The target is an HTH arsR-type domain-containing protein from Aeropyrum.

Target sequence: MVKLEDIISSRGKLKILKVLFRRGQANITLIVRETGLHHRLVSKHIEELKTANIVGERRYGRLRIIYINYGEPKARILRDIVKTLDIS

Starting nanobody binder, numbered sequentially along the chain: QVQLQESGGGLVQPGGSLRLSCAASGSTFTPIAMGWYRQAPGKQREPVAISISDGRTLYAEPVKGRFTISRDNAQNKVYLQMNSLKPEDTAVYYCWLLPAGSNEGSWGQGTQVTVSS

Computed backbone of the complex, before any changes:
């Protein structure tokens, strides 16, 4: 299981979460475009964030929509880190 | 459980400085983050500055360049040096600490900072 400290230490995961917290939800293509990360890395990070229950996924045919699981306490901490604070 | 005690709040004029201190006790814990939140009247509590165990320091945009967070890991203390204070910095400032393995973290009681002519 991916721990909260591992997520906080990952610039890639924080960049993905910044997109998701700003937009509410996003498909994989939008996340790749806005983070500038390689698609394979984004997909790997998304699966890890799903395992940690930070994000969820809805599918509509081939479209994968990633959303924040606001019921997860770790997600609320990550919101504070990425939404209000300047991540560079 | 972790107990947090803040000190250093008070009344200062615009342009002045304050240094907040927070001591953490009651623990065999490894903090993954320590920092400061604030709550102004009529607003939600928001992060101000966070020190992460990987060495990064994160600041809210309105305080960047004016506030500096620092830690004394040997004494489990965190500090907030607040320079060039403005009336909009008026708030209750809360110390916050996230222990490793925790999903929520711990809060201090808060210390009032008032910046007023």
């Amino acid at each position: 299981m991916v721990k909260l400290e591992d997520i906080i230490s990952s610039r890639g995961k924080l960049k993905i979460l910044k997109v998701l917290f700003r937009r509410g939800q996003a498909n994989i293509t939008l996340i790749v475009r806005e983070t500038g990360l390689h698609h394979r890395l984004v997909s790997k990070h998304i699966e890890e964030l799903k395992t940690a229950n930070i994000v969820g996924e809805r599918r509509y045919g081939r479209l994968r929509i990633i959303y924040i699981n606001y019921g997860e306490p770790k997600a609320r901490i990550l919101r504070d880190i990425v939404k209000t604070l300047d991540i560079s | 459980q972790v107990q947090l005690q803040e000190s250093g709040g008070g009344l200062v004029q615009p342009g002045g400085s304050l240094r907040l201190s927070c001591a953490a006790s009651g623990s065999t814990f490894t903090p993954i983050a320590m920092g400061w939140y604030r709550q102004a009247p009529g607003k939600q509590r928001e992060p101000v500055a966070i020190s992460i165990s990987d060495g990064r320091t994160l600041y809210a945009e309105p305080v960047k360049g004016r506030f500096t967070i620092s830690r004394d890991n040997a004494q489990n203390k965190v500090y907030l040096q607040m320079n060039s204070l403005k009336p909009e910095d008026t708030a209750v400032y809360y110390c916050w600490l996230l222990p490793a393995g925790s999903n929520e973290g711990s809060w201090g009681q808060g210390t009032q900072v008032t910046v007023s002519s």

All structures and binding effects described here are inferred by computation, not measured.

Swap in L98->E/G101->V and the binder ends up with far weaker predicted binding than the starting design, our first reference. Both positions are in CDR3, where L98 packs against target L4 and G101 only grazes target E5. The variant has no reliable pose. A charge beside a leucine could be costly, as could losing glycine's flexibility, but the two changes cannot be separated.

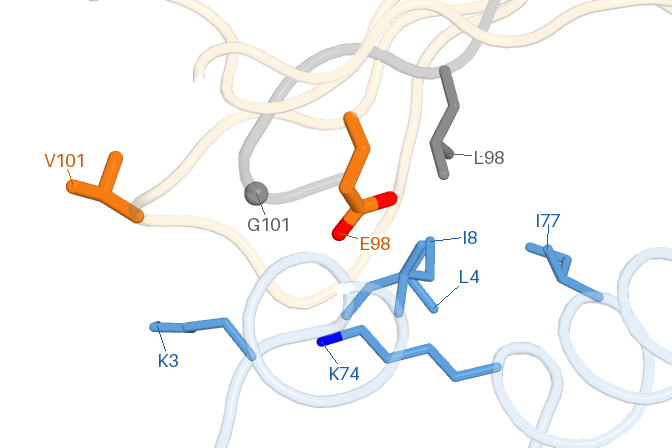
L98->E/G101->V near target L4, I8 and I77, with old side chains in gray, new ones in orange and target residues in blue. These views use one predicted model apiece and draw its polar contacts as dashes; only those that persist from model to model count as bonds in the text.

For the binder carrying R56->T, association with the target is predicted to be favored over the reference. In CDR2, R56 donates a hydrogen bond to the backbone of target I8, whereas threonine merely brushes target R11. Binder Y37 also stops packing on target D80. Lost contacts do not explain a gain, but removing a positive charge near R11 might. This variant becomes the reference.

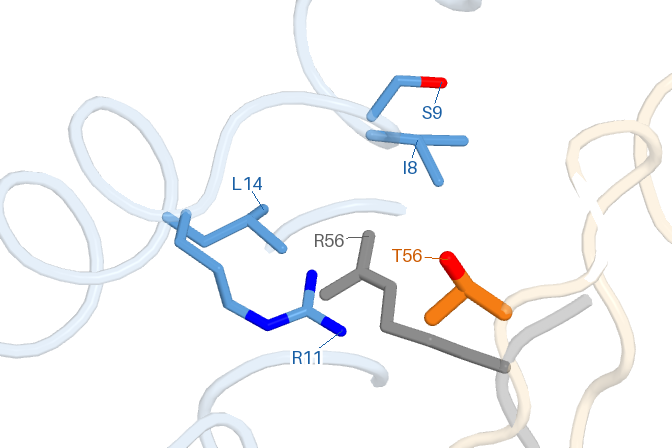
R56->T with target I8, S9, R11 and L14.

Set against the reference, the N103->V variant is predicted to bind far more weakly. The CDR3 asparagine rests against target K74, and with valine no dependable pose emerges. Valine is nonpolar and branches close to the backbone, so it may suit neither the lysine's surroundings nor the shape of the loop. The reference keeps N103.

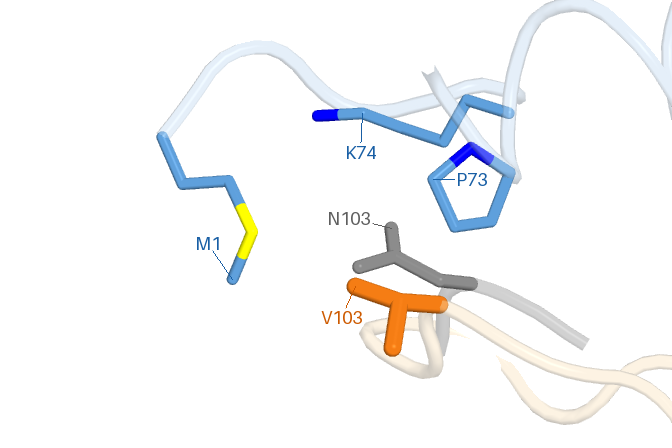
N103->V with target M1, P73 and K74.

The computed effect of I52->L/N103->V on binding is strongly unfavorable. Binder I52, in CDR2, packs on target I8 and N103 on target K74, but the variant cannot be placed with confidence. Since N103->V does this much by itself, we learn little about leucine at 52.

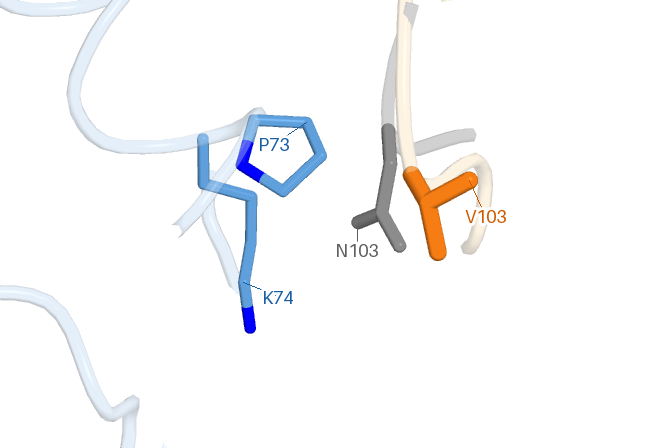
N103->V with target P73 and K74.

Taken alone, the Y59->W variant is expected to bind far less tightly than the reference. Y59, in CDR2, forms a backbone-to-backbone hydrogen bond with target D86, and the variant's pose is uncertain. Tryptophan has the same backbone groups, so any effect on that bond would be indirect, perhaps through how the side chain seats its own strand.

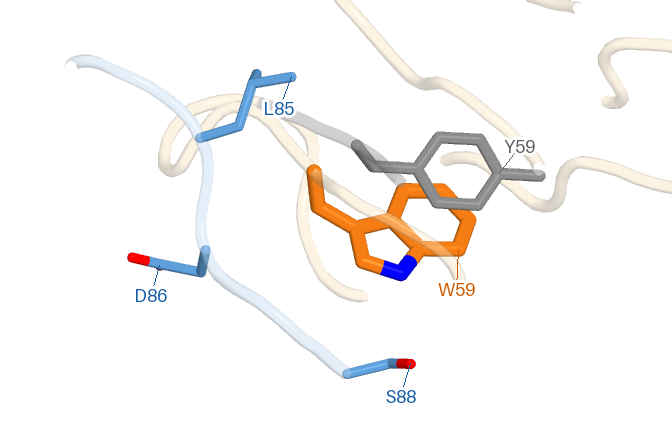
Y59->W with target L85, D86 and S88.

Swap in I52->W/E104->V and the modelled binder ends up much weaker. In the reference, I52 lies against target I8, while E104 in CDR3 just reaches target I77. No convincing pose is found for the variant. The large indole may crowd I8, though the loss of the glutamate could also be responsible.

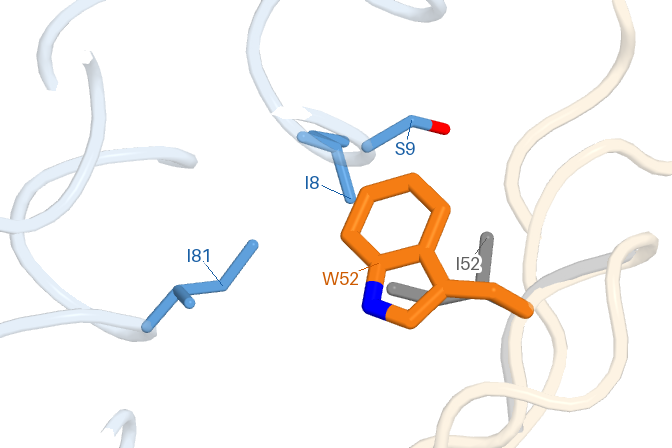
I52->W with target I8, S9 and I81, the variant laid onto the earlier design's pose.

With T28->S/T56->M, the modelled association is favored over the reference. Position 28, in CDR1, has no steady target contact with either residue. At 56, threonine's faint touch on target R11 becomes methionine packing on target S9 and R11. A long, uncharged side chain can lie along the hydrocarbon part of an arginine without repelling its tip. That makes methionine the likelier contributor, although it is not tested alone. Both changes enter the reference.

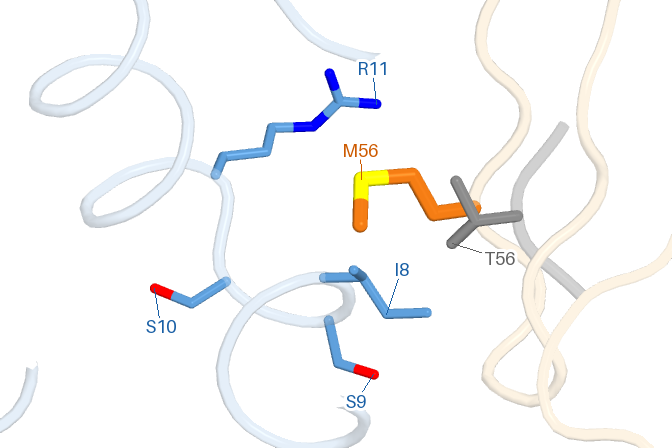
T56->M with target I8, S9, S10 and R11.

Compared with the reference, the L58->F variant is predicted to bind far more weakly. L58, in CDR2, packs on target L85 and I87. Phenylalanine keeps L85 but trades I87 for T84. Binder I50 also loses L85, and binder Y59 loses its backbone bond to target D86, while binder Y37 regains target D80. The rigid ring seems to unsettle its neighbors, a reminder that being hydrophobic does not guarantee a fit.

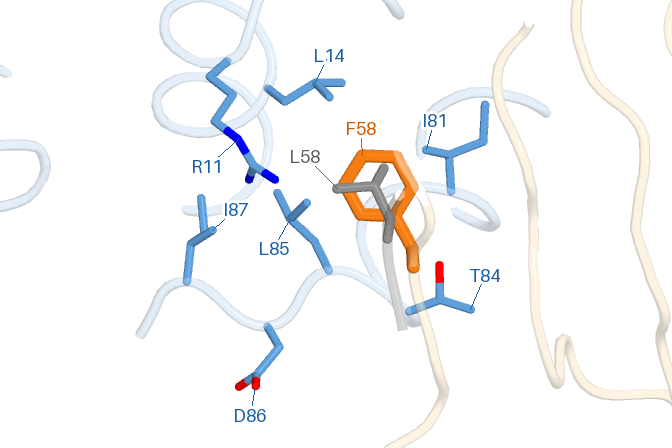
L58->F with target T84, L85, D86 and I87.

For L58->F/S102->R, the predicted effect on binding is heavily unfavorable. The changes replace the leucine against target L85 and I87 and a CDR3 serine that skims target L4, and the resulting pose is unreliable. L58->F is already costly alone, so we can say only that arginine does not rescue it.

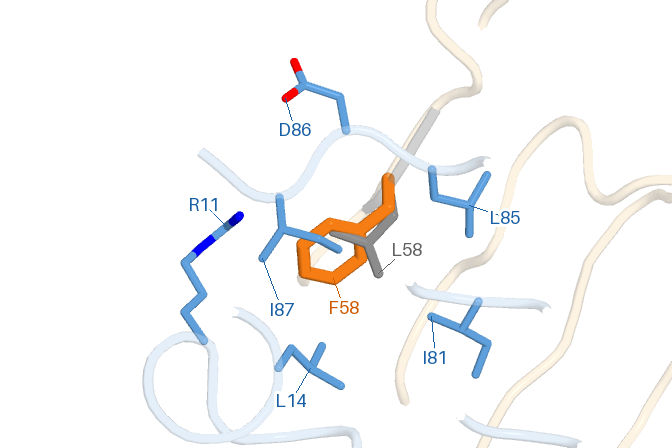
L58->F with target L85, D86 and I87, the variant laid onto the earlier design's pose.

The I50->F/L58->V variant is expected to hold the target far less tightly than the reference. In CDR2, position 50 moves from target L85 to D80 and I81, and the shorter valine at 58 keeps L85 but loses I87. The whole pose shifts. Binder Y37 gains packing and a hydrogen bond with target D80, but binder P47 leaves target L85, M56 leaves target S9, and Y59's bond to target D86 breaks. The new contacts apparently do not make up for the old arrangement.

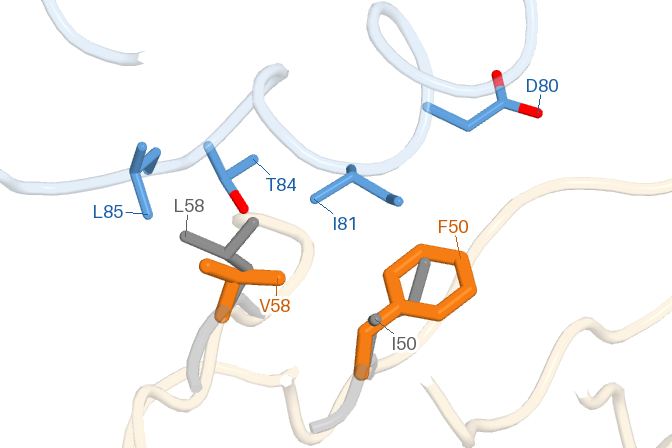
L58->V/I50->F with target D80, I81, T84 and L85, the old binder laid onto the new pose.

Swap in I52->F/N103->V and predicted binding ends up far weaker. In the current reference, I52 packs on target I8, and N103 lightly touches target K74 and I77. Like the earlier variants with V103, this one has no trustworthy pose, so the phenylalanine cannot be judged here.

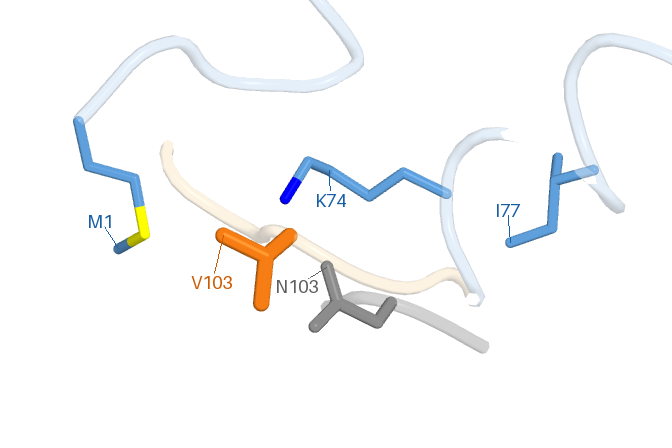
N103->V with target M1, K74 and I77.

For the binder carrying I32->M/Y59->W, computed association is strongly disfavored relative to the reference. Methionine in CDR1 packs on target E5 and I8 as isoleucine does, W59 keeps the backbone bond to target D86, and binder I52 gains target S9. These contacts do not explain the drop. The earlier result for Y59->W alone makes tryptophan the suspect, without clearing methionine.

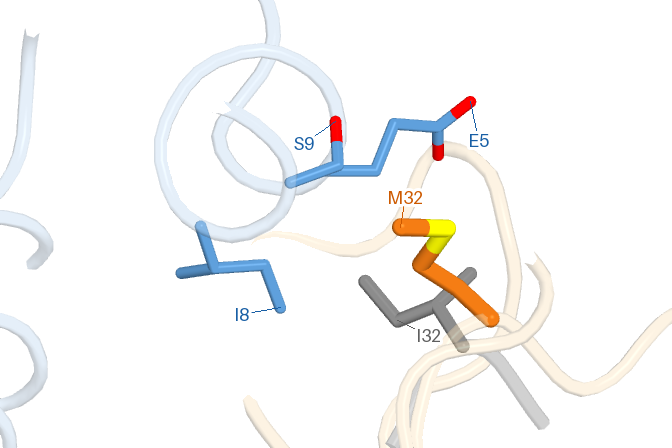
I32->M with target E5, I8 and S9.

So, Y59->N/L98->Y versus the reference: the variant is predicted to bind far more weakly. Y59 supplies the backbone bond to target D86 and L98 packs on target L4, and with both replaced the pose is unresolved. Asparagine may support the strand poorly, or tyrosine may be too bulky beside L4.

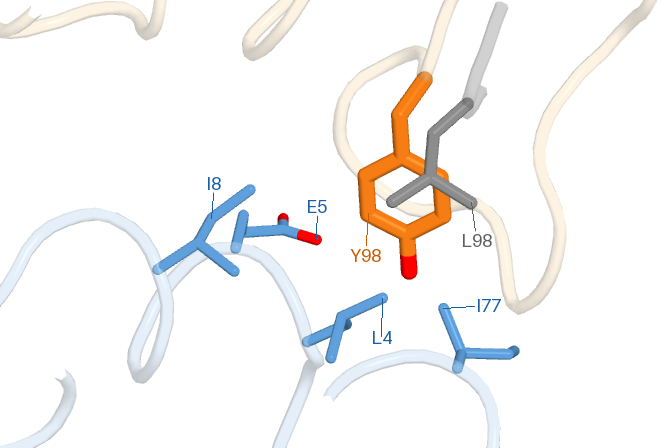
L98->Y with target L4, E5, I8 and I77.

The modelled effect of Y59->I/S102->F is sharply unfavorable. I59 preserves the backbone bond to target D86, and F102 grazes target L4 just as serine does. Binder T57 adds a backbone bond to target S88 and binder W96 gains target I81, while binder P47 loses target T84. The contacts give no clear reason for so large a loss, though a phenylalanine left mostly unpacked could contribute.

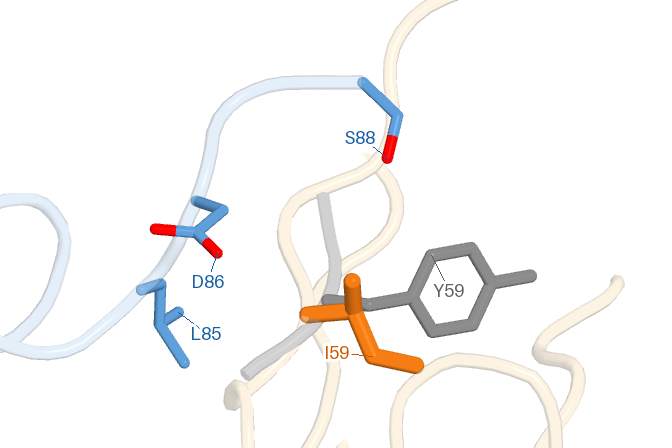
Y59->I with target L85, D86 and S88.

On its predicted binding, the I52->F/Y59->F variant falls far below the reference. F52 still packs on target I8, and F59 still bonds to the backbone of target D86. Binder M56 loses target S9, while binder Y37 packs and hydrogen-bonds with target D80. The ring at 52 may displace M56, or the tyrosine hydroxyl may matter. Either way, keeping the D86 bond is not enough.

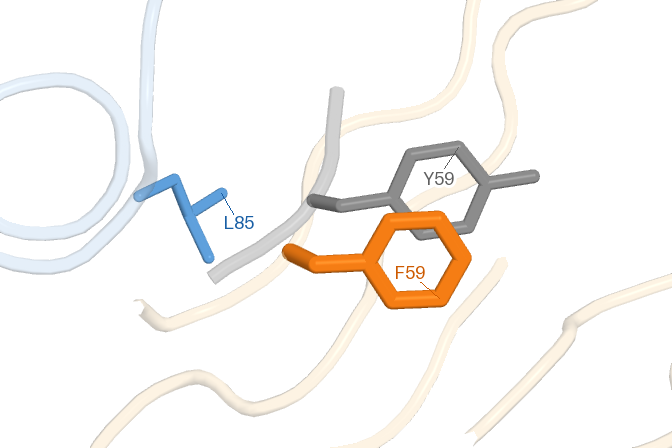
Y59->F with target L85.

Swap in L58->W/E104->D and the binder ends up much weaker in the prediction. L58's packing on target L85 and I87 and E104's slight touch on target I77 give way to an uncertain pose. Given the result with phenylalanine, the still larger tryptophan is the likelier cause, although the aspartate is not tested separately.

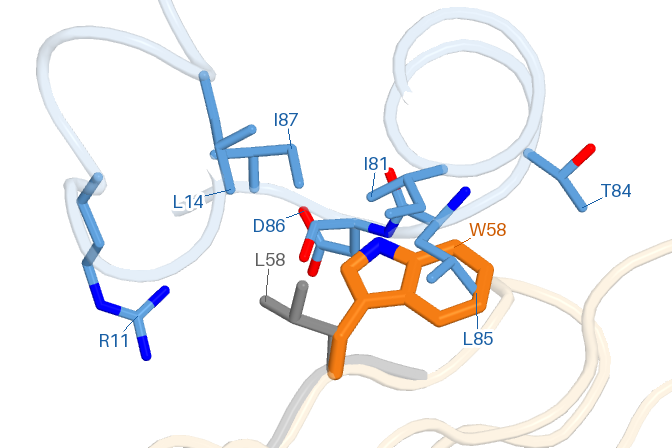
L58->W with target L14, L85 and I87, the variant laid onto the earlier design's pose.

For the binder carrying L58->M, predicted association is disfavored relative to the reference, though less severely than with phenylalanine. Methionine keeps target L85 and reaches L14 and I81, but gives up I87. Its flexibility may let it fit where rings struggle. Still, every replacement at 58 with a clear pose loses I87, which suggests that leucine's branched shape suits this spot, and the reference keeps it.

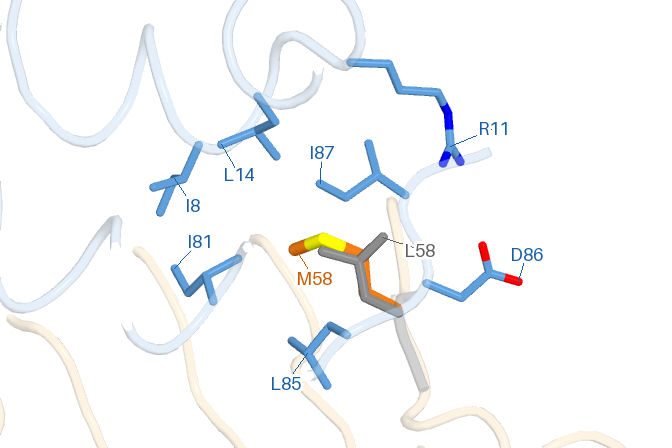
L58->M with target L14, I81, L85 and I87.

Next comes D54->N/T57->L, and this variant is predicted to bind more tightly than the reference. Both changes are in CDR2. D54 hardly touches target S9, whereas asparagine packs on it and hydrogen-bonds to its backbone, and binder I52 gains S9 too. Position 57 only grazes target R11 before and after. An amide can donate a hydrogen bond where a carboxylate cannot, so N54 is the plausible source of the gain, though L57 may share in it. Both changes are carried forward.

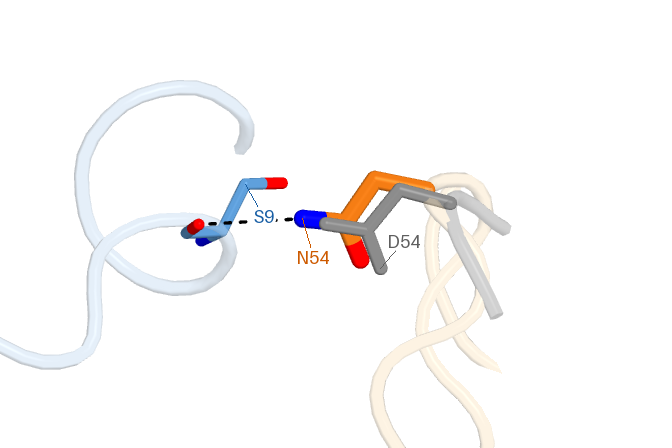
D54->N with target S9.

The computed effect of S53->Y/N54->D on binding is roughly nil. In CDR2, S53 has no steady contact, while tyrosine packs on target E5 and S9. Aspartate at 54 retains packing on S9 but loses the hydrogen bond, and binder Y37 regains target D80. The new packing may offset the lost bond, or both effects may be small. The reference stands.

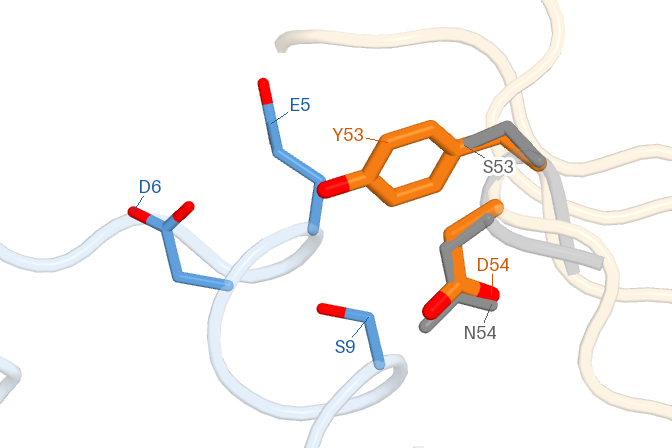
S53->Y/N54->D with target E5, D6 and S9.

The best design overall carries T28->S/D54->N/R56->M/T57->L. It is predicted to bind far better than the starting design, with a confidently modelled interface.

Final sequence: QVQLQESGGGLVQPGGSLRLSCAASGSSFTPIAMGWYRQAPGKQREPVAISISNGMLLYAEPVKGRFTISRDNAQNKVYLQMNSLKPEDTAVYYCWLLPAGSNEGSWGQGTQVTVSS

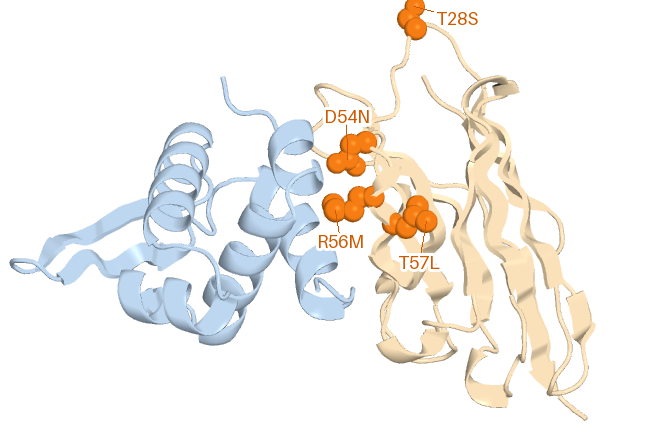
The whole final complex, with the target in pale blue, the binder in pale orange and side chains that differ from the start as orange spheres.

The predictions favor a binder that covers the target's hydrophobic residues with moderately sized aliphatic side chains, many of them from CDR2. Binder I32 and I52 cover target I8, while P47, I50 and L58 gather around target L85, with L58 also reaching I87. Leucine is preferred at 58 over both methionine and phenylalanine. In CDR3, L98 meets target L4 and joins W96 on target I77. The evidence for keeping I32, I50, I52 and L98 comes only from paired changes, and P47 and W96 are untested.

The gains cluster around target S9 and R11. Here the predictions favor an uncharged residue at binder position 56, probably best a long one such as methionine, and a hydrogen-bond donor such as asparagine at 54. Target D86 takes a backbone bond from binder Y59 and a salt bridge from framework K64. Framework E61 puts a like charge near D86, but no variant tests whether removing it helps.

The predictions argue against valine at binder position 103, where asparagine finally rests on target P73, and against replacing Y59, since every variant that does so fares far worse. Aromatic rings at 50, 52 and 58 likewise appear only in much weaker variants, though only phenylalanine at 58 is tested alone. Extra contact between binder Y37 and target D80 never accompanies a gain, so the predictions give no reason to pursue it at the expense of the CDR2 contacts.